Mutating a minibinder against D,D-heptose 1,7-bisphosphate phosphatase

The starting design is a 65-residue minibinder that lays two helices against a largely loop-built surface of its target, D,D-heptose 1,7-bisphosphate phosphatase from Rhodobacterales.

Target sequence: MGIPTVPKPIAFFDRDGTLIEDQCYHFDLSRLAWMPGAFEALRHLRAAGWRSVVVTNQSAVARGYSSEAEVERFNHEMVKEAAQTGAFIDVIEYCPYMAEAPVLRYRRHNHPDRKPNPGMILKHLPADPKTRSRSFLIGDKRSDIRAVTAAGITGHLYTPGDDLMRSVRQAIAQVSAKSDDG

Starting binder sequence: MTEEERTIREFMKAFRFRLGLILEELRRTGDIETARKKLKELLKALEEFLEDIEEERERRRRRGR

Structure prediction before any mutation:
């Protein structure tokens, strides 16, 4: 028996400075600290019919301070920790590339996935225009907002330390008003 | 300082940082198995870096250097 696939809008998040405190090249799980309201925001989004996707530049790999395996292990534990509270992150996308990377195999001048390029966002955007227009990104950096603008969906600038649930409520209200008008 | 010398210096700074983190975690936890696995990963990163440096040197030689 096939289970119907229902397209859902996507709430995109930056990782460091948005969902969790910046790790500053320390991939130590004992330093994992969530932004205020992050779990509530993720639970609310799921209950309201959004998928949550993280899109993050991980320059530490390109600089040699970490590996993809280490990033993937940290991300896996992050997803697991959220899930223990009923907060779900469907996917974490990361870009390990940067211009002038010391680790030569990660040196790419303008990799399409490296924010402010929209590649990681575009990979997950639903094809349906109505569902796509209900998608948004919340991030704390200009590169996040530039990436979401290039992807053609709503961006919401977040100040680290603020209640993330407030930002999510505002973003939902903004994209819901657009959907009702169209 | 040449671009290669800068690249090597930057990598070795990061390498030393990672090694220090492994040693501190081992001291704190006593978890030899985790330290061994992380050291293997770090050694693999060094081997890959050395390979990449040699490949870049060969590319420069082909361009008429």
């Amino acid at each position: 028996m096939g289970i119907p696939t229902v397209p859902k809008p996507i709430a995109f998040f930056d990782r460091d400075g948005t969902l969790i405190e910046d790790q500053c090249y320390h991939f130590d799980l004992s330093r994992l600290a969530w932004m205020p309201g992050a779990f509530e925001a993720l639970r609310h989004l799921r209950a309201a019919g959004w998928r949550s996707v993280v899109v993050t530049n991980q320059s530490a790999v390109a600089r040699g301070y970490s590996s993809e395996a280490e990033v993937e292990r940290f991300n896996h534990e992050m997803v697991k920790e959220a899930a223990q509270t009923g907060a779900f992150i469907d996917v974490i996308e990361y870009c390990p590339y940067m211009a002038e990377a010391p680790v030569l195999r990660y040196r790419r001048h303008n990799h399409p996935d490296r924010k402010p390029n929209p590649g990681m966002i575009l990979k997950h955007l639903p094809a349906d225009p109505k569902t796509r227009s209900r998608s948004f990104l919340i991030g704390d950096k200009r590169s996040d907002i530039r990436a979401v603008t290039a992807a053609g969906i709503t961006g919401h600038l977040y100040t680290p330390g603020d209640d993330l649930m407030r930002s999510v409520r505002q973003a939902i209200a903004q994209v819901s008003a657009k959907s009702d008008d169209g | 300082m040449t671009e290669e010398e800068r690249t090597i210096r930057e990598f070795m700074k990061a390498f030393r940082f990672r090694l220090g983190l492994i040693l501190e975690e081992l001291r704190r936890t006593g978890d030899i198995e985790t330290a061994r696995k992380k050291l293997k990963e770090l050694l693999k990163a060094l081997e890959e870096f050395l390979e990449d440096i040699e490949e870049e040197r060969e590319r420069r030689r082909r361009r008429g250097r």

All structures here are computed models, and the binding outcomes are predictions drawn from them, not measurements.

On the binder's first helix, E3 forms a salt bridge with target R107. Binder T7 hydrogen-bonds to that arginine and rests against target P102 and L104, while binder E10 meets target P102 and binder F11 meets target V103. Further along, binder A14, F17 and R18 surround target Y65, also touching target G64, H26 and S66, respectively.

On the second helix, binder E41 pairs with target R73. Binder E48, E51 and D52 form salt bridges with target R105, and D52 also contacts target L104.

Mutations are always in the binder. Each mutant is made from and compared with the reference, the best design so far, which is initially the starting design.

How do F to E at position 11 and F to K at position 17 rate as a modification to binding?

Result: Very harmful, most likely. In the reference, F11 covers target V103 and F17 lies against target H26 and Y65. The mutant cannot be placed reliably on the target, so its contacts are unknown. Charged side chains are plausibly poor substitutes for rings on these surfaces, but the two mutations cannot be judged separately.

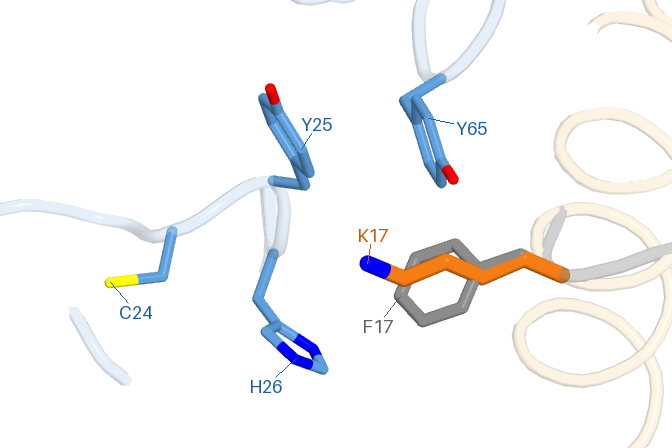
F to K at position 17, overlaid on the reference pose near target C24, Y25, H26 and Y65, with the old side chain gray, the new one orange and target residues blue. The close-ups each come from a single predicted structure, whose polar contacts are dashed; the description keeps to bonds found in a majority of the models.

Are L to E at position 21 and E to K at position 48 together favourable or unfavourable for binding?

Result: Strongly unfavourable, by prediction. Binder L21 only grazes target Y25 and H26, whereas E48 holds target R105 through a salt bridge and a backbone hydrogen bond. No dependable complex emerges for the mutant. Lysine would put a positive charge beside that arginine, a likely cost, although the new glutamate may contribute.

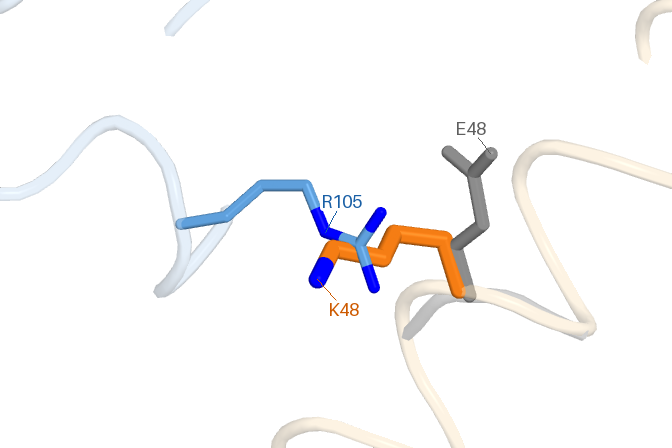
E to K at position 48, overlaid on the reference pose beside target R105.

Does R to Q at position 18 strengthen binding to the target?

Result: No, predicted binding gets weaker. Binder R18 lies along target Y65 and S66, and with glutamine the binder's placement becomes uncertain. Glutamine is polar but shorter and uncharged, so arginine's reach or charge may matter here.

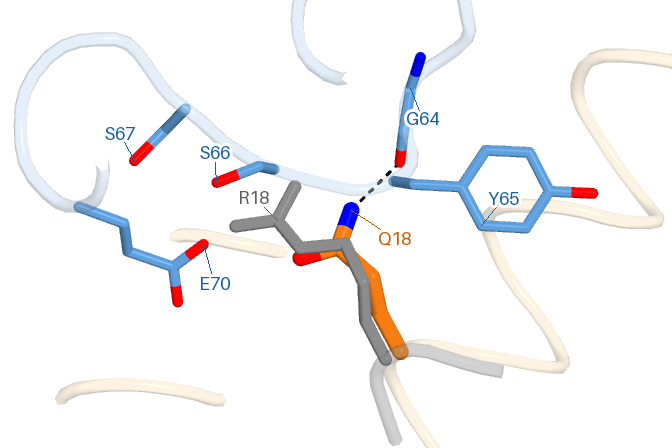
R to Q at position 18, with target G64, Y65, S66, S67 and E70.

Do R to G at position 18 and E to L at position 48 bring about stronger binding than the reference has?

Result: No, modelled binding weakens greatly. Glycine removes the side chain that meets target Y65 and S66 and tends to loosen a helix. Leucine cannot form a salt bridge with target R105. Either loss could explain why the mutant finds no convincing position on the target.

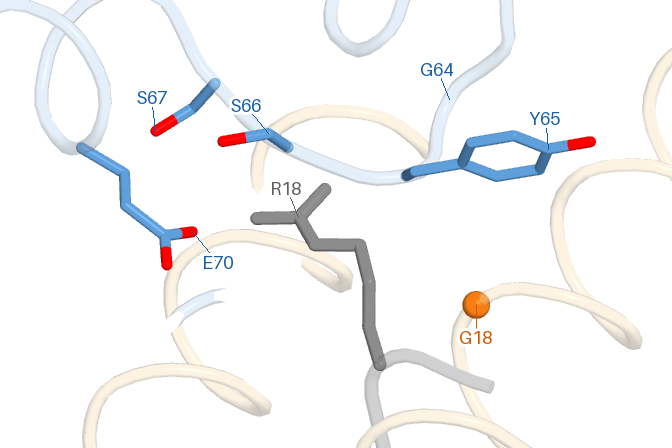
R to G at position 18, with target G64, Y65, S66, S67 and E70.

Is the mutant with D to V at position 52 expected to keep, gain or lose binding?

Result: Likely to lose a great deal. Binder D52, on the second helix, touches target L104 and pairs with target R105. Valine might seem a match for the leucine, yet the complex is no longer predicted with confidence. The aspartate's charge is probably what counts, and valine's poor fit in helices may add to the cost.

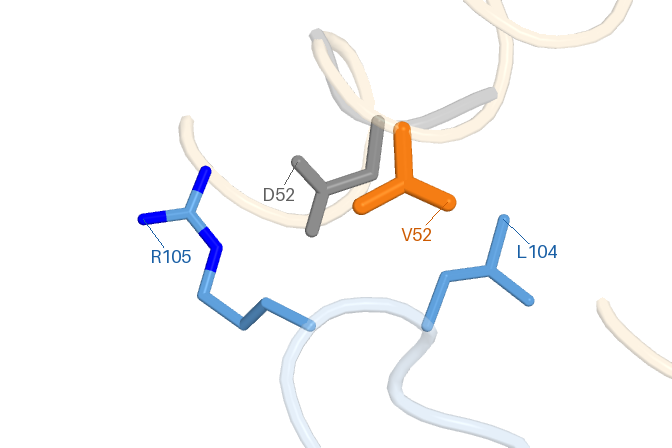
D to V at position 52, overlaid on the reference pose beside target L104 and R105.

How does F to R at position 17 rate as a change to binding?

Result: Harmful, most likely. Binder F17 sets its ring against target H26 and Y65, and the arginine mutant has no trustworthy bound arrangement. This mutation stands alone, so it supports the inference that the aromatic patch prefers phenylalanine to a flexible, positive side chain.

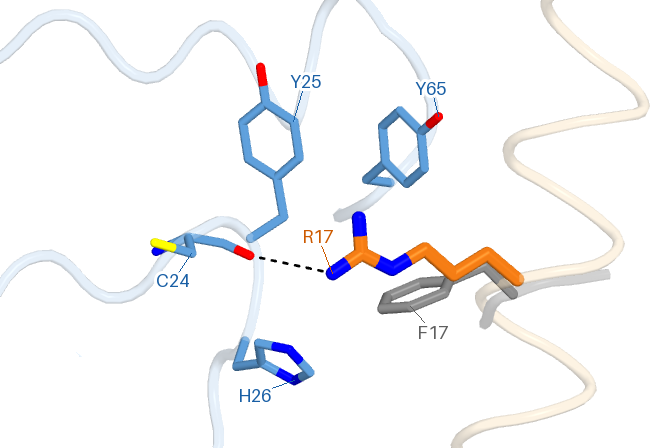
F to R at position 17, with target C24, Y25, H26 and Y65.

Is L to Y at position 21 favourable or unfavourable for binding?

Result: Neither; it looks neutral in the prediction. Leucine brushes target Y25 and H26, and tyrosine just as lightly brushes target H26 and D28. Elsewhere, binder I53 gains contact with target L104, without evident benefit. Position 21 appears to sit at the rim, where a larger ring finds little to hold. The reference keeps leucine.

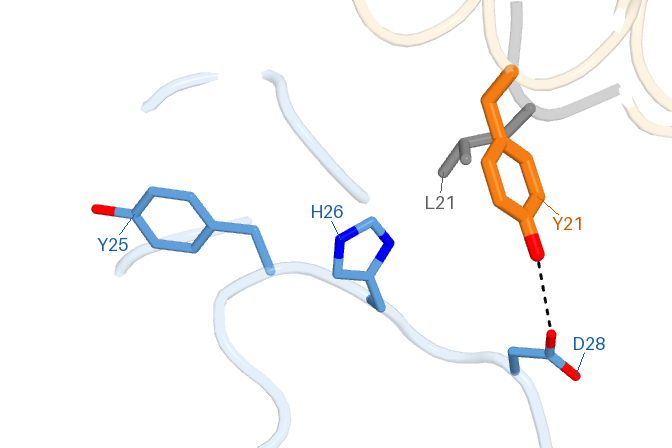
L to Y at position 21, with target Y25, H26 and D28.

Does R to M at position 18 strengthen the binder's hold on the target?

Result: No, binding is predicted to get much weaker. Methionine offers a long nonpolar chain to target Y65 and S66, but the model cannot settle on a placement. Since glutamine also falls short, neither polarity nor a flexible chain seems enough to replace arginine's charged, hydrogen-bonding tip.

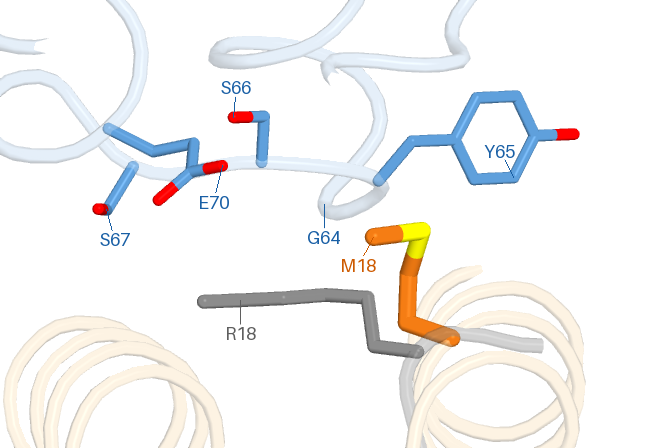
R to M at position 18, with target G64, Y65, S66, S67 and E70.

Does T to D at position 7 bring about stronger binding than that of the reference?

Result: Yes, stronger binding is predicted. Threonine touches target P102 and L104 and hydrogen-bonds to target R107. Aspartate keeps the proline contact, gives up the leucine and forms a salt bridge with R107, which probably drives the gain. Elsewhere, binder F17 now reaches target Y25 and binder E56 reaches target L104. This mutant becomes the reference.

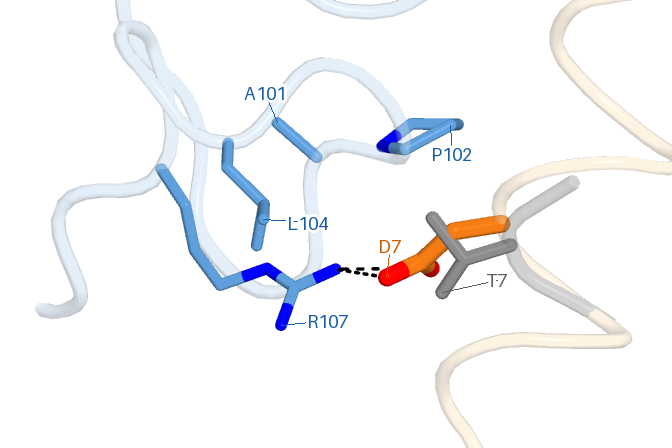
T to D at position 7, with target A101, P102, L104 and R107.

With F to Y at position 11 and L to F at position 23, is the binder expected to keep, gain or lose binding?

Result: Likely to gain binding. Tyrosine preserves the ring contact with target V103 and, being longer by a hydroxyl, also reaches target G64. Position 23, on the same helix, has no lasting target contact with either side chain. The tyrosine offers the more visible explanation, but the phenylalanine could act through the binder's fold. Both mutations pass into the reference.

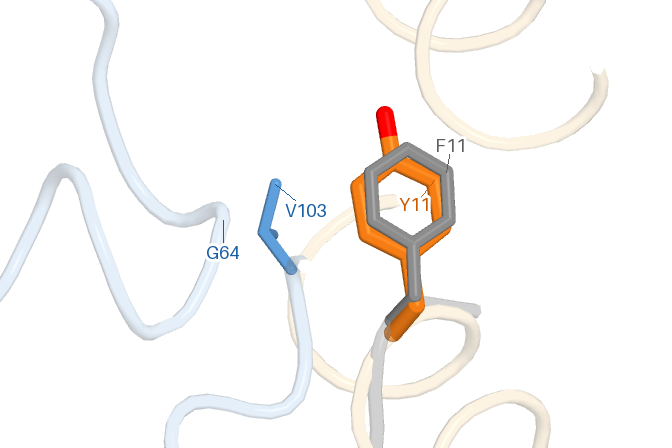
F to Y at position 11, with target G64 and V103.

How do D to R at position 7 and D to N at position 52 rate as a modification to binding?

Result: Very harmful, most likely. Binder R7 touches target P102 and L104 and hydrogen-bonds to the P102 backbone, but it replaces the salt bridge to target R107 with a meeting of like charges. Binder R6 also comes close to R107, while hydrogen-bonding to the backbone of target E100.

Binder D52 holds target R105 by a salt bridge and a hydrogen bond to its backbone, whereas N52 merely skims target L104. Binder E48 also loses its backbone hydrogen bond and close fit with R105, and binder E41 loses its bridge to target R73. The new hydrogen bonds apparently cannot offset the lost charge pairing, though neither mutation is isolated.

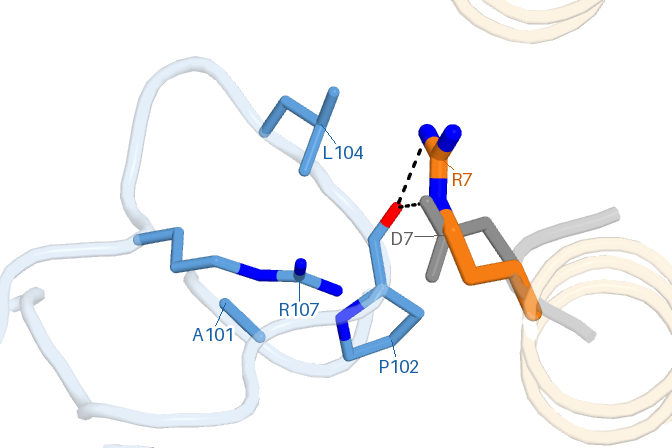
D to R at position 7, with target A101, P102, L104 and R107.

Are A to Y at position 14 and E to W at position 41 together favourable or unfavourable?

Result: Strongly unfavourable for predicted binding. Binder A14 fits against target G64 and Y65, where a tyrosine may have no room, and tryptophan cannot reproduce the salt bridge from binder E41 to target R73. With the mutant's position unresolved, both explanations remain open.

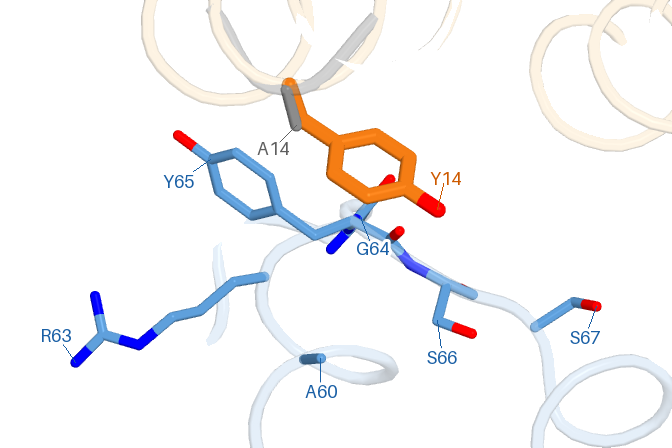
A to Y at position 14, overlaid on the reference pose near target R63, G64, Y65 and S66.

Do A to M at position 14 and F to Y at position 17 strengthen binding?

Result: No, computed binding gets much weaker. Binder A14 and F17 both touch target Y65, with F17 also against target Y25 and H26. The mutant yields no reliable complex. Crowding at position 14 would fit both larger residues tried there, but each comes with a second mutation, and here the added hydroxyl at 17 could also be responsible.

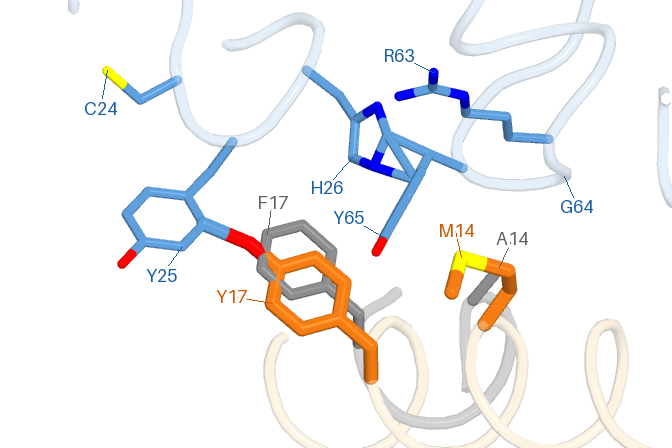
A to M at position 14 and F to Y at position 17, with target Y25, H26, G64 and Y65.

Do E to D at position 56 and E to K at position 58 bring about stronger binding than the reference has?

Result: Yes, the model predicts stronger binding. On the second helix, the shorter aspartate touches target L104 just as glutamate does, and position 58 makes no steady contact before or after. The contacts do not explain the gain. Both mutations are carried forward.

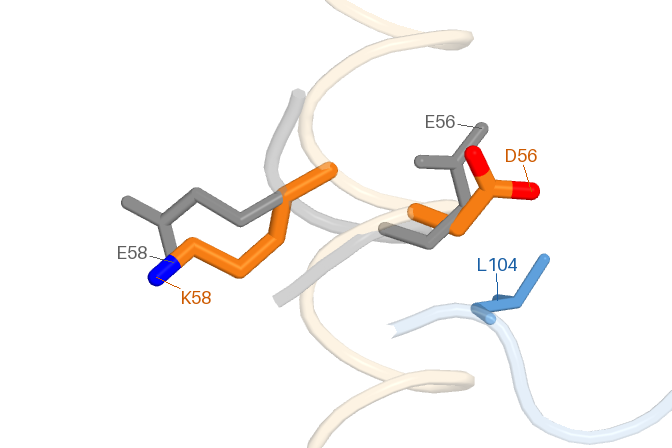
E to D at position 56 and E to K at position 58, with target L104.

Is the mutant with R to E at position 65 expected to keep, gain or lose binding?

Result: Likely to keep it. This residue ends the binder's tail and does not engage the target as either arginine or glutamate, which probably explains why reversing its charge matters so little. The reference is unchanged.

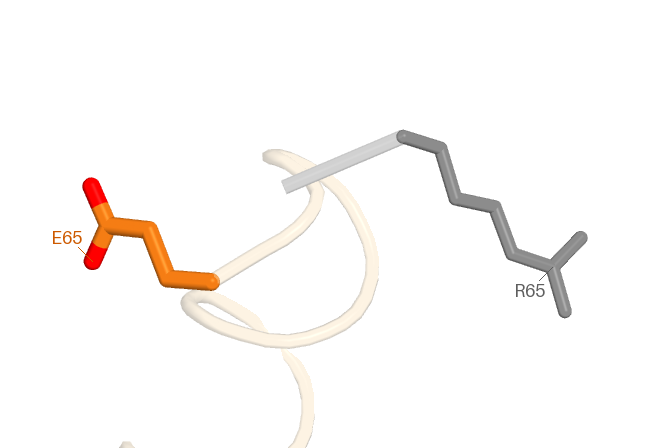
R to E at position 65, with the old binder overlaid on the new pose and no target residue close enough to draw.

How do D to T at position 7 and Y to F at position 11 rate as a change to binding?

Result: Harmful, most likely. Both restore starting residues. Threonine regains target L104 but trades the salt bridge with target R107 for a hydrogen bond. Phenylalanine keeps target V103 but no longer reaches target G64, and binder F49 loses its contact with V103. This agrees with the earlier gains, without showing how much each position contributes. D7 and Y11 stay.

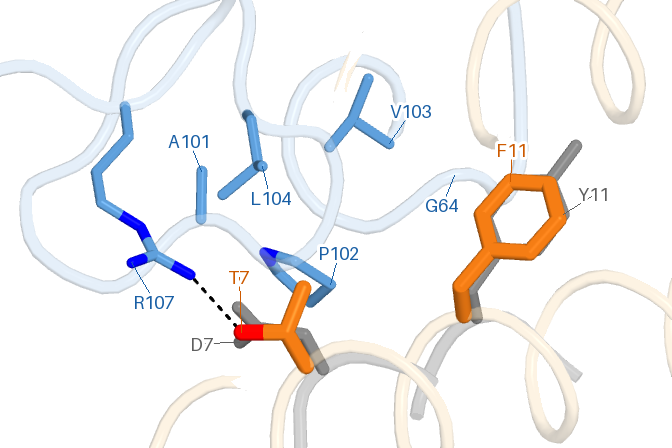
D to T at position 7 and Y to F at position 11, with target G64, P102, V103, L104 and R107.

Is L to I at position 50 favourable or unfavourable for binding?

Result: Neither; predicted binding is about the same. Neither side chain at this second-helix position keeps contact with the target, and the binder seems to accommodate one similarly sized hydrophobic residue in place of another. The reference retains leucine.

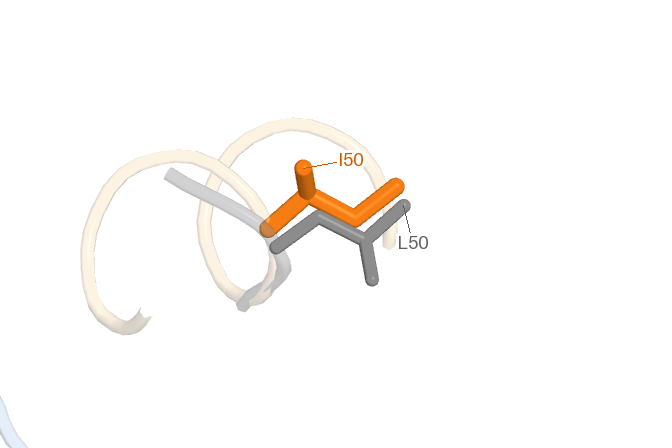
L to I at position 50, with no target residue close enough to draw.

The best design overall carries T to D at position 7, F to Y at position 11, L to F at position 23, E to D at position 56 and E to K at position 58. It is predicted to bind far better than the starting design, with a confidently modelled interface.

Final binder sequence: MTEEERDIREYMKAFRFRLGLIFEELRRTGDIETARKKLKELLKALEEFLEDIEEDRKRRRRRGR

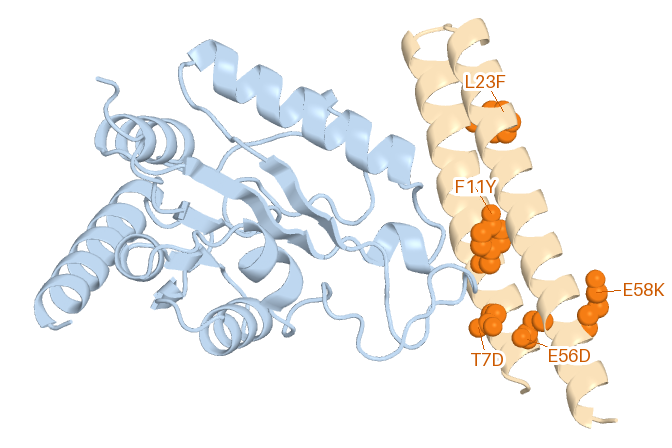
The whole final complex, with the target pale blue, the binder pale orange and side chains that differ from the start shown as orange spheres.

The predictions favour a binder that meets this target's arginines with acidic side chains: E3 and D7 for target R107, E48 and D52 for target R105, and E41 for target R73. The evidence is clearest at positions 7 and 52, where single mutations test the charge.

Between these pairs, the models favour close-fitting rings. Binder Y11 spans target G64 and V103, with binder F49 also against V103, and binder F17 meets target Y25, H26 and Y65. Beside target Y65, position 14 probably needs to stay small, and position 18 does best as arginine among the residues tried. Binder E10 and D56 complete the contact with target P102 and L104, while positions 21, 50 and 65 tolerate the single mutations tested.

The predictions argue against positive charge facing target R105 or R107, removal of the acids that pair with them, charged replacements for the interface rings, bulk at position 14 and loss of the arginine at position 18.